# A minibinder against small ribosomal subunit protein uS11c

The surface that this minibinder covered on small ribosomal subunit protein uS11c consisted mainly of β-strands, bordered by loops and helical segments. It offered an exposed tryptophan, many small polar side chains and several lysines.

Target sequence: MVQKIKTKKDKRIIPLGVVHIQSTFNNTIVTISDIKGDTLSWASAGSTGFKGARKSTPFAAQTAAEKAALDAVNLGLKKVEIVVKGQGSGRETAIRSIQGAGLEIISIKDITPVPHNGCRPPKRRRV

Starting binder sequence, 63 residues: PFSPEEKRVLRSTIRMKARQIREAKRNGESPREYITGLEDMQEMLEEMGEPEFPELLEEAFNQ

Backbone model:
């Protein structure tokens, strides 16, 4: 007997998730997960069709964020916390695009490692 | 450096991309979007810190 219980692909309502915006000067990647860390959707500037220097533009960041957010909304996601890492040119544009896609932003947290006082570079190991 | 929570999400995302590549090939569809997404992720991991998950990335690219 063949078991096929997965024919019920219920669209569950996901009341809270996390949007991870990883933005460098070369690219922006948007990943949306639930609170347990299971990925719901993702997009990057490259995956949406941008190449080379165009991946570093705010428009590419907008496109990536829109795609990831719309996919998550279709899965039932309602509210998000945003976690931003990196100082790329598209980080603010990506945040605005998440809001524009219909997700309610309840908080924004910046986890970018930065030099303290600008006079001290980030600590790194030398081998 | 990535926190444990960040690493969990990165792992989950790589696995999702791997599945998407496999499913696209099985359906006769182009996996290019997902492969490009993996390339973007690999590149960014190198830019933001030490490379992470080399075995998992290799598996995902080899779908």
């Amino acid at each position: 007997m063949v078991q096929k219980i997965k024919t019920k692909k219920d669209k569950r309502i996901i009341p809270l998730g996390v949007v991870h915006i990883q933005s460098t000067f070369n690219n922006t990647i948007v990943t949306i997960s639930d609170i347990k860390g299971d990925t719901l959707s993702w997009a990057s500037a490259g995956s949406t069709g941008f190449k080379g220097a165009r991946k570093s533009t705010p428009f590419a960041a907008q496109t990536a964020a829109e795609k990831a957010a719309l996919d998550a909304v279709n899965l039932g996601l309602k509210k998000v916390e945003i976690v931003v890492k990196g100082q790329g040119s598209g980080r603010e544009t990506a945040i605005r695009s998440i809001q524009g896609a219909g997700l309610e932003i309840i908080s924004i947290k910046d986890i970018t490692p930065v030099p303290h006082n600008g006079c001290r570079p980030p600590k790194r190991r030398r081998v | 450096p990535f926190s444990p929570e960040e690493k969990r999400v990165l792992r989950s995302t790589i696995r999702m991309k791997a599945r998407q590549i496999r499913e696209a090939k099985r359906n006769g569809e182009s996996p290019r979007e997902y492969i490009t997404g993996l390339e973007d992720m690999q590149e960014m991991l190198e830019e933001m810190g030490e490379p992470e998950f080399p075995e998992l990335l290799e598996e995902a690219f080899n779908q």

Binder helix 1 initially ran across target His20, Thr39 and Trp42, with the binder's N-terminus beside target Lys85. Helix 2 stretched from target Gly46 and Ser47, past Asn27 and Lys55, to Thr24.

Each round applied substitutions to the working design, meaning the best one so far, and was judged against it. All structures and outcomes here were predicted by computation, and none was checked by experiment.

## The two contact helices

Round 1 introduced K17I/M48F, a pair predicted to be strongly advantageous. Binder Ile17 lay against target Trp42, as the lysine had. In helix 2, Phe48 kept the methionine's contacts with target Thr24 and Lys85 and exchanged Gln22 for Gly86. Both new side chains were hydrophobic and less flexible than the old ones, which may have improved packing, although their contributions could not be separated. This became the working design.

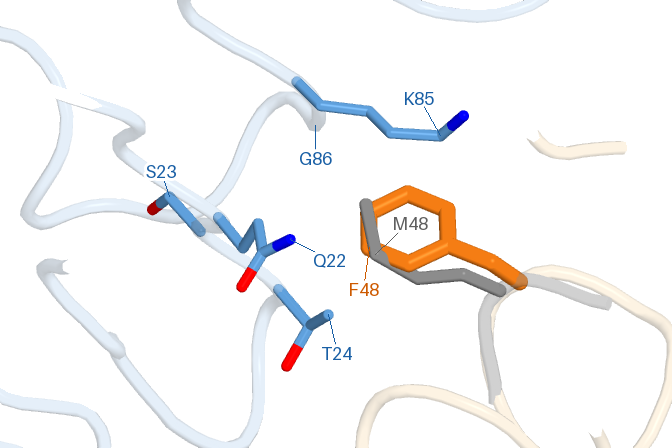
M48F beside target Gln22, Thr24, Lys85 and Gly86, with the old side chain gray, the new one orange and target residues blue. In every panel, a dashed line is a polar contact in that particular model; the text counts only contacts that most of the models share.

In round 2, V9E/I17L/G37A/D40R was predicted to be severely damaging. No reliable binding arrangement emerged, so only the old contacts offered clues. Binder Asp40 had hydrogen-bonded to target Asn27, Ser44 and the Gly46 backbone and formed a salt bridge with Lys55, which an arginine would probably repel. V9E also put a charge where valine had rested on target His20.

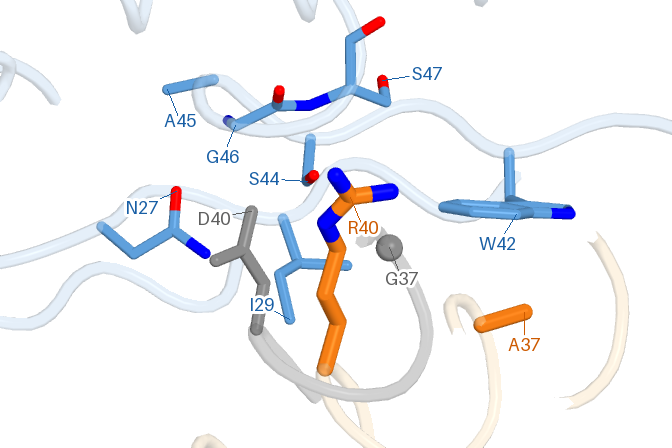
D40R and G37A with target Asn27, Trp42, Ser44 and Gly46.

I17Y/D40H, in round 3, was predicted to be highly deleterious, and again the binder could not be placed with confidence. Histidine lacked the negative charge of binder Asp40, while tyrosine may have been too bulky beside target Trp42.

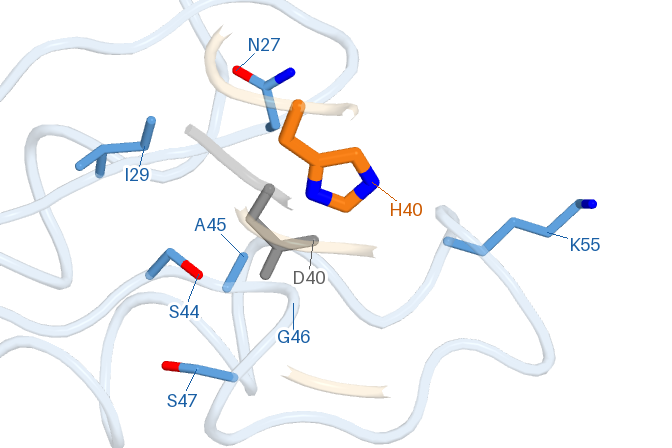
D40H with target Asn27, Ser44, Gly46 and Lys55.

Round 4 changed helix 2 with D40L/E43V, predicted to be very damaging. Binder Leu40 touched target Gly46 but made none of the aspartate's hydrogen bonds, and Val43 only grazed target Asn27. Both salt bridges to target Lys55 disappeared, suggesting that hydrophobic side chains were a poor match for this polar patch.

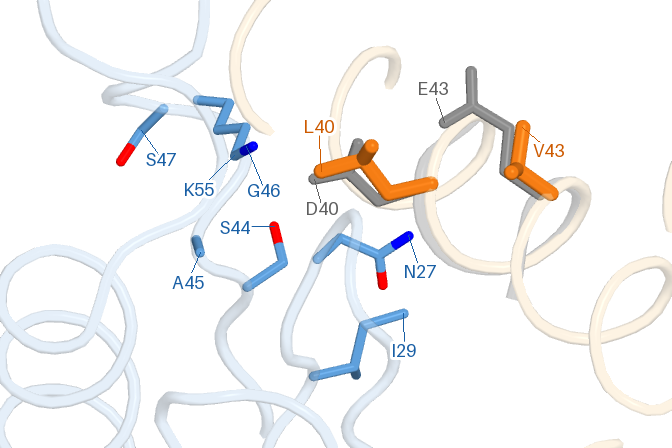
D40L/E43V near target Asn27, Gly46 and Lys55.

## The binder's N-terminus and the strand surface

For round 5, the prediction for P1G/K25R/E55P/E58Q was neutral. Binder Gly1 retained the hydrogen bond to target Lys85, which needed only the backbone, and the other positions had no stable contact before or after. Packing against target Asn26 and Gly86 was lost at no evident cost. The working design stayed unchanged.

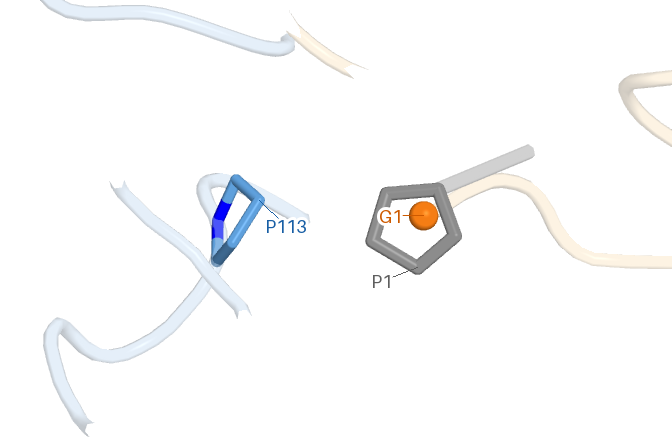
P1G near target Pro113.

Round 6 combined E6Y/V9F/E47A and was predicted to be deleterious. In helix 1, Tyr6 traded a salt bridge with target Lys85 for packing on His20 and a hydrogen bond to Gln22. Binder Phe9 reached target Gln22 and Thr31 but left Ser33, Gly37 and Thr39. In helix 2, Ala47 gave up the glutamate's bonds and packing with target Thr24 and Asn26. The new aromatic contacts apparently did not repay these losses.

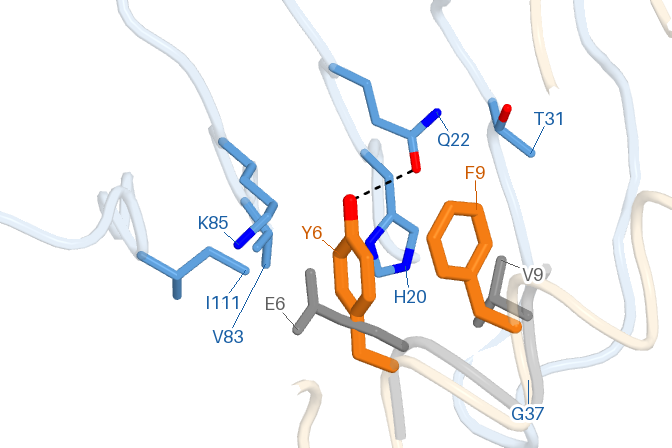
V9F and E6Y with target His20, Gln22, Thr31, Lys85 and Ile111.

The round 7 set, F2E/E6D/S12N/D40S, was predicted to be strongly damaging. Binder Ser40 still reached target Asn27 and Ile29 but lost Ser44, Gly46 and Lys55, plausibly because it was short and uncharged. Binder positions 2 and 6 let go of target Lys85, and Asn12 bonded to the backbone of target Gly37 instead of Thr39. A new salt bridge from binder Glu50 to target Lys85 did not appear to compensate.

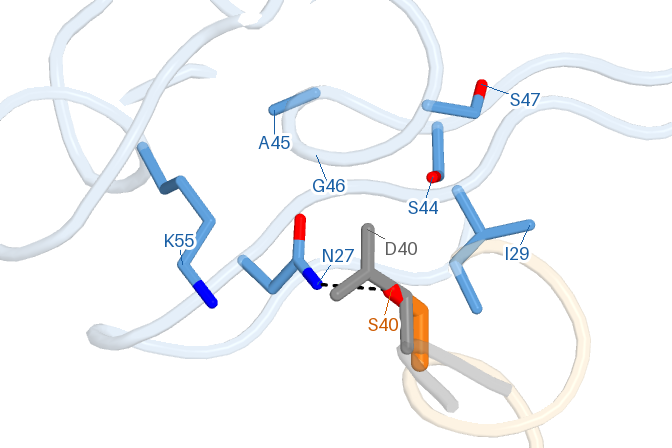
D40S with target Asn27, Ile29, Ser44 and Lys55.

In round 8, P1V/E6A/T36K/E47D was predicted to be damaging. Binder Val1 and Ala6 lost the hydrogen bond and salt bridge to target Lys85, while Lys36 in helix 2 stayed against target Gly46. Binder Asp47 kept its charge but scarcely reached target Thr24 and Asn26, so side-chain length may have mattered there.

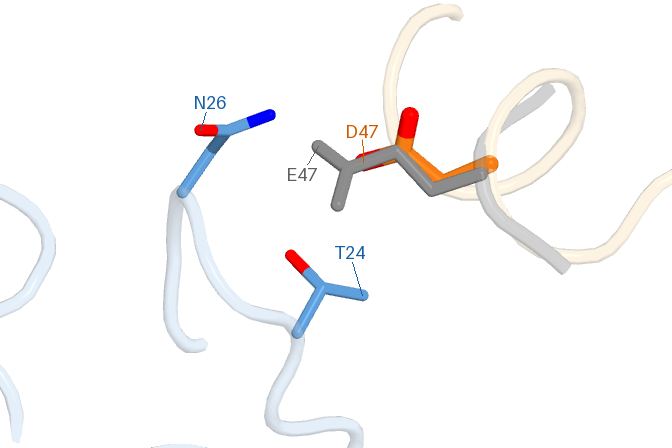
E47D beside target Thr24 and Asn26.

## Around target Trp42 and Gly46

Round 9 brought M16Q/E33A/G37A/F48N, predicted to be severely deleterious. Binder Met16 had covered target Thr39, Leu40 and Trp42, whereas glutamine engaged only Thr39. Binder Asn48 kept none of the phenylalanine's contacts. Position 33 remained marginal, and binder Ala37 gained contact with target Trp42. Replacing two hydrophobic contact residues with polar amides was the likeliest explanation.

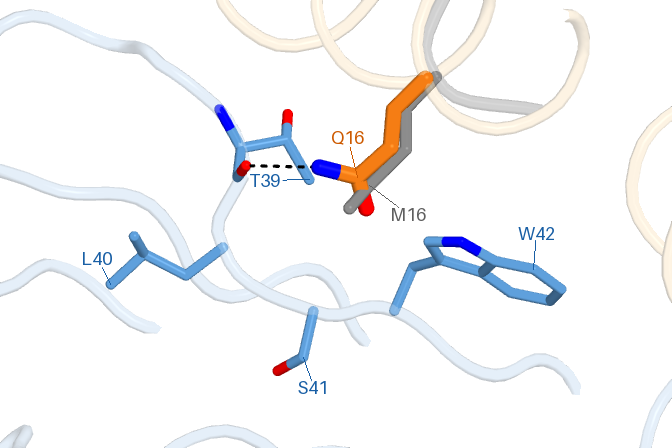
M16Q with target Thr39, Leu40 and Trp42.

P1G/E23D/T36D followed in round 10 and was predicted to be beneficial. Binder Asp36 stayed on target Gly46 and added a salt bridge to Lys51, which neither threonine nor the earlier lysine could offer. Binder Gly1 kept its backbone bond to target Lys85, and Asp23 made no lasting contact. The new charge pair was a plausible cause, though it was not isolated. All three substitutions entered the working design.

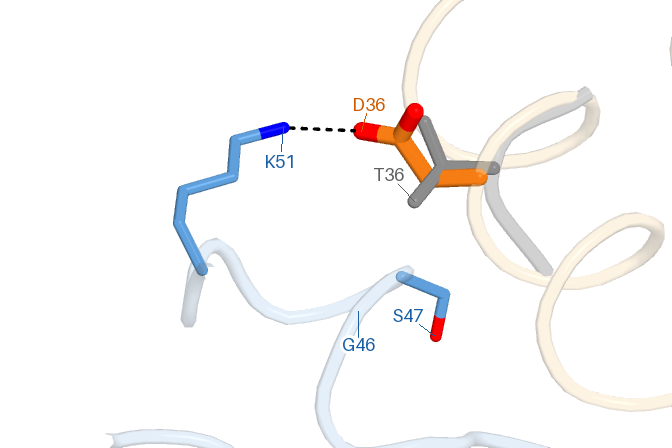
T36D with target Gly46, Ser47 and Lys51.

In round 11, I17P/D36T was predicted to be highly damaging. Restoring binder Thr36 removed the salt bridge to target Lys51. Binder Pro17 still touched target Trp42, but proline lacks a backbone hydrogen-bond donor and may have destabilized the middle of helix 1.

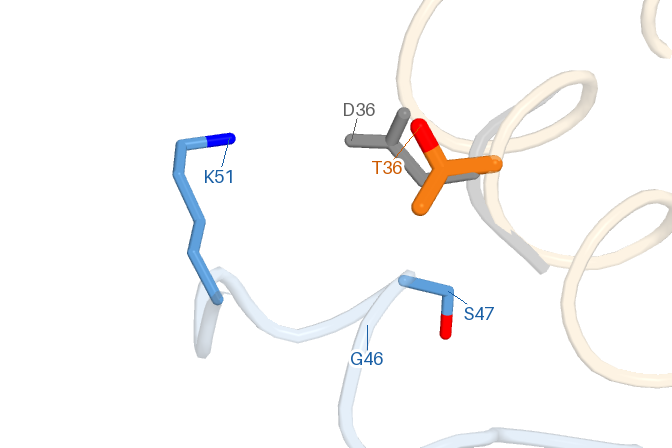
D36T with target Gly46, Ser47 and Lys51.

Round 12 tested A18G/R26E/Y34P/P51T, which was predicted to be tolerated. Of these binder positions, only Tyr34 had made steady contact, with target Trp42, and proline hardly reached it. Binder Gln20 gained packing on the same ring, perhaps offsetting the loss. Proline may also have fitted more easily near the start of helix 2 than in mid-helix. The set was not carried forward.

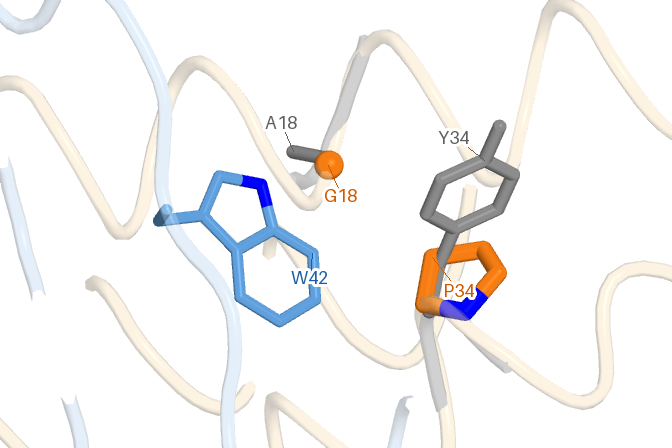
Y34P and A18G, shown with target Trp42.

The prediction for I17L/Q20K/R32Q in round 13 was strongly deleterious. Binder Leu17 remained on target Trp42, but Lys20 lost the glutamine's hydrogen bond to that residue, and binder Tyr34 lost its packing there as Met41 gained some. Position 32 stayed clear of the target. The fit around the tryptophan may have depended on the shape of isoleucine, on the hydrogen bond, or on both.

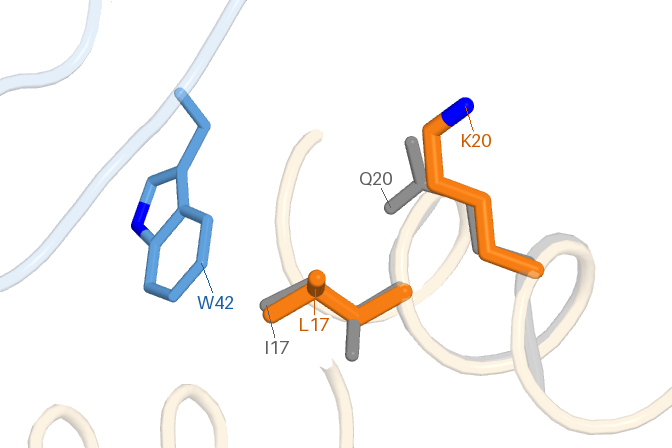
I17L and Q20K, shown with target Trp42.

Round 14, R8M/Q20R/D40L/E43D, was predicted to be very damaging. Binder Leu40 leaned on target Asn27 and Lys55 without the aspartate's hydrogen bonds or salt bridge, and Asp43 made no stable contact. In helix 1, Met8 lost a bond to the backbone of target Lys36, and Arg20 lost the bond to target Trp42. As in round 4, packing seemed unable to replace polar interactions.

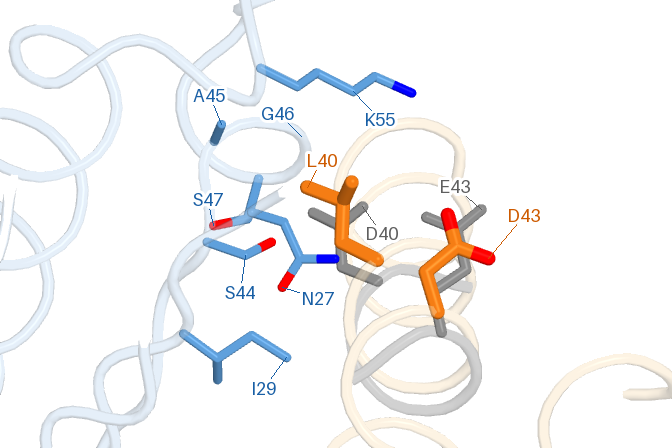
D40L and E43D near target Asn27, Ser44 and Lys55.

## The binder's scaffold and the interface edges

In round 15, A18G/P51T/P54A/E55P was predicted to be advantageous. These positions, in helix 1, a loop and helix 3, had no steady target contact in either form. The only interface change was that binder Phe48 left target Gly86, so the contacts did not explain the gain. An effect on the binder's own fold was possible. All four substitutions joined the working design.

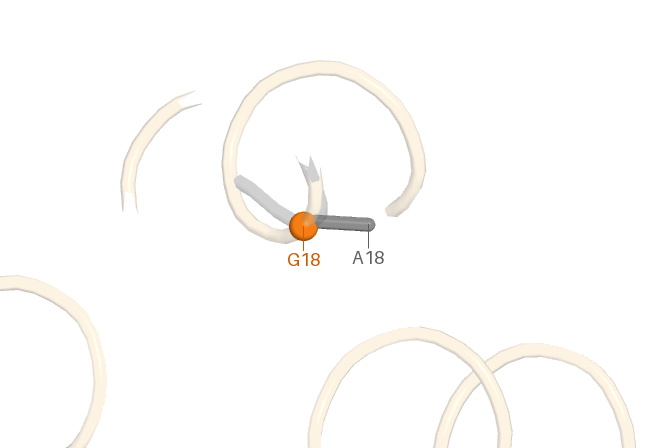
A18G, with no target residue near enough to be drawn.

E6D/R8D/E47Y was predicted to be neutral in round 16. Binder Asp6 lost the salt bridge to target Lys85, and Asp8 lost the bond to target Lys36. Binder Tyr47 no longer bonded to target Asn26 but, unlike alanine or aspartate, still lay against Thr24. These polar bonds therefore seemed dispensable in this combination. The working design was retained.

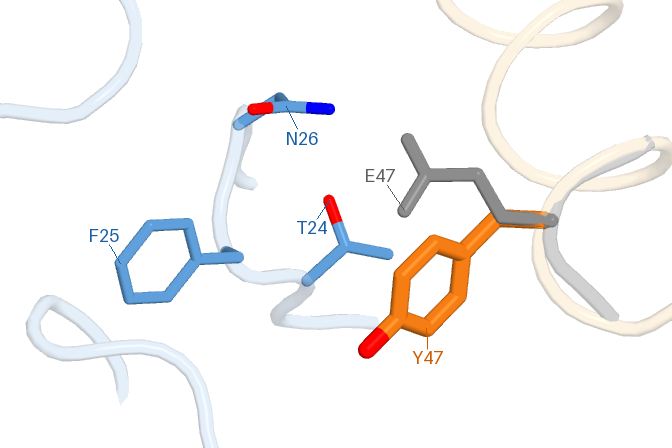
E47Y beside target Thr24, Phe25 and Asn26.

## Target Thr39 and the patch around Asn27

Round 17 made S12T/M16N/M44T, predicted to be deleterious. Binder Thr12 touched target Asp38 in place of the serine's hydrogen bonds to Thr39. Binder Asn16 lost target Trp42 and only brushed Thr39, while binder Thr44 kept target Ile29 but lost Gln22. The shorter polar residues probably covered the strands less well than the methionines had.

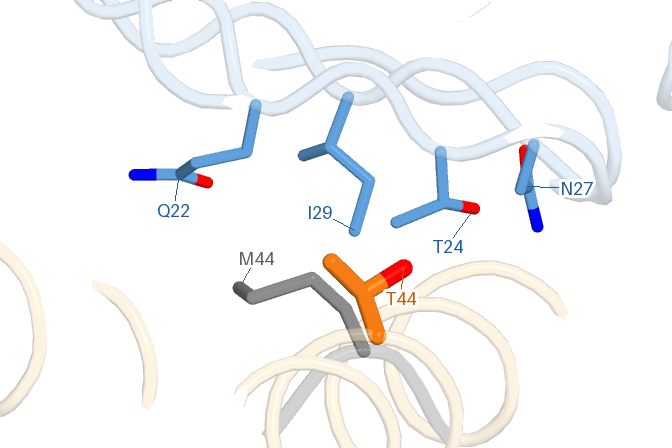
M44T with target Gln22, Thr24, Asn27 and Ile29.

In round 18, S12E/E29G/D40Q was predicted to be severely damaging. Binder Gln40 hydrogen-bonded to target Ser44 and the backbone of Ala45 and Gly46, but lost the bond to Asn27 and the salt bridge to Lys55. Binder Glu12 left target Thr39 and brought a negative charge close to Asp38, while loop position 29 made no steady contact. The missing charge pair, the repulsion or both could have been responsible.

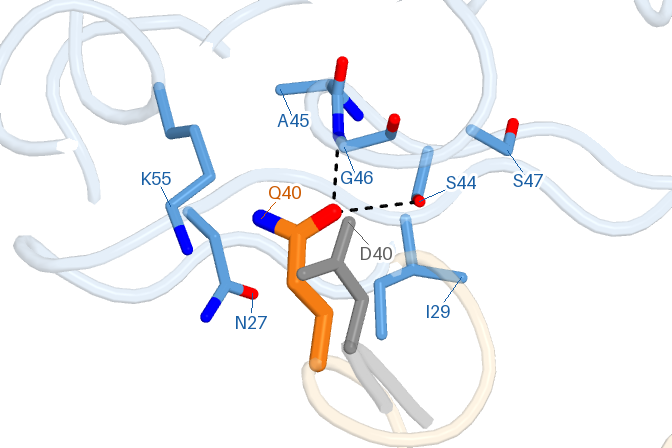
D40Q with target Asn27, Ser44, Ala45, Gly46 and Lys55.

## The whole interface

The best design was the one from round 15, carrying P1G/K17I/A18G/E23D/T36D/M48F/P51T/P54A/E55P. Together these substitutions were predicted to be strongly beneficial relative to the start, and the interface was modelled with confidence.

Final binder sequence: GFSPEEKRVLRSTIRMIGRQIRDAKRNGESPREYIDGLEDMQEMLEEFGETEFAPLLEEAFNQ

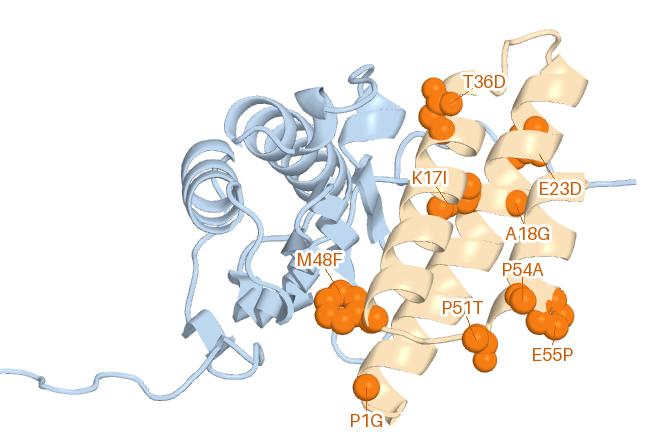
The final complex, with the target pale blue, the binder pale orange and side chains that differ from the start as orange spheres.

On helix 2, the predictions favored short acidic side chains facing the target's lysines. Binder Asp40 tied together target Asn27, Ser44, Gly46 and Lys55, and every round that replaced it was predicted to be strongly damaging, though always alongside other substitutions. Binder Asp36 paired with target Lys51. Farther along, the preference was for large hydrophobic residues, with Met44 on target Gln22 and Ile29 and Phe48 on target Thr24 and Lys85. Binder position 47 appeared to need enough reach to meet target Thr24, as glutamate and tyrosine had.

On helix 1, the predictions favored a small hydroxyl residue, Ser12, bonding to target Thr39 alongside binder Thr13, which was never varied. Val9 on target His20 was not improved upon. Target Trp42 was best served by the binder's hydrophobic Met16 and Ile17 and a hydrogen bond from Gln20.

The predictions argued against uncharged or basic residues at binder position 40, polar replacements at 16, 44 and 48, basic residues at 20, an acid at 12, and proline, leucine or tyrosine in place of Ile17. They allowed more freedom at edge positions 6 and 8 and at positions away from the target.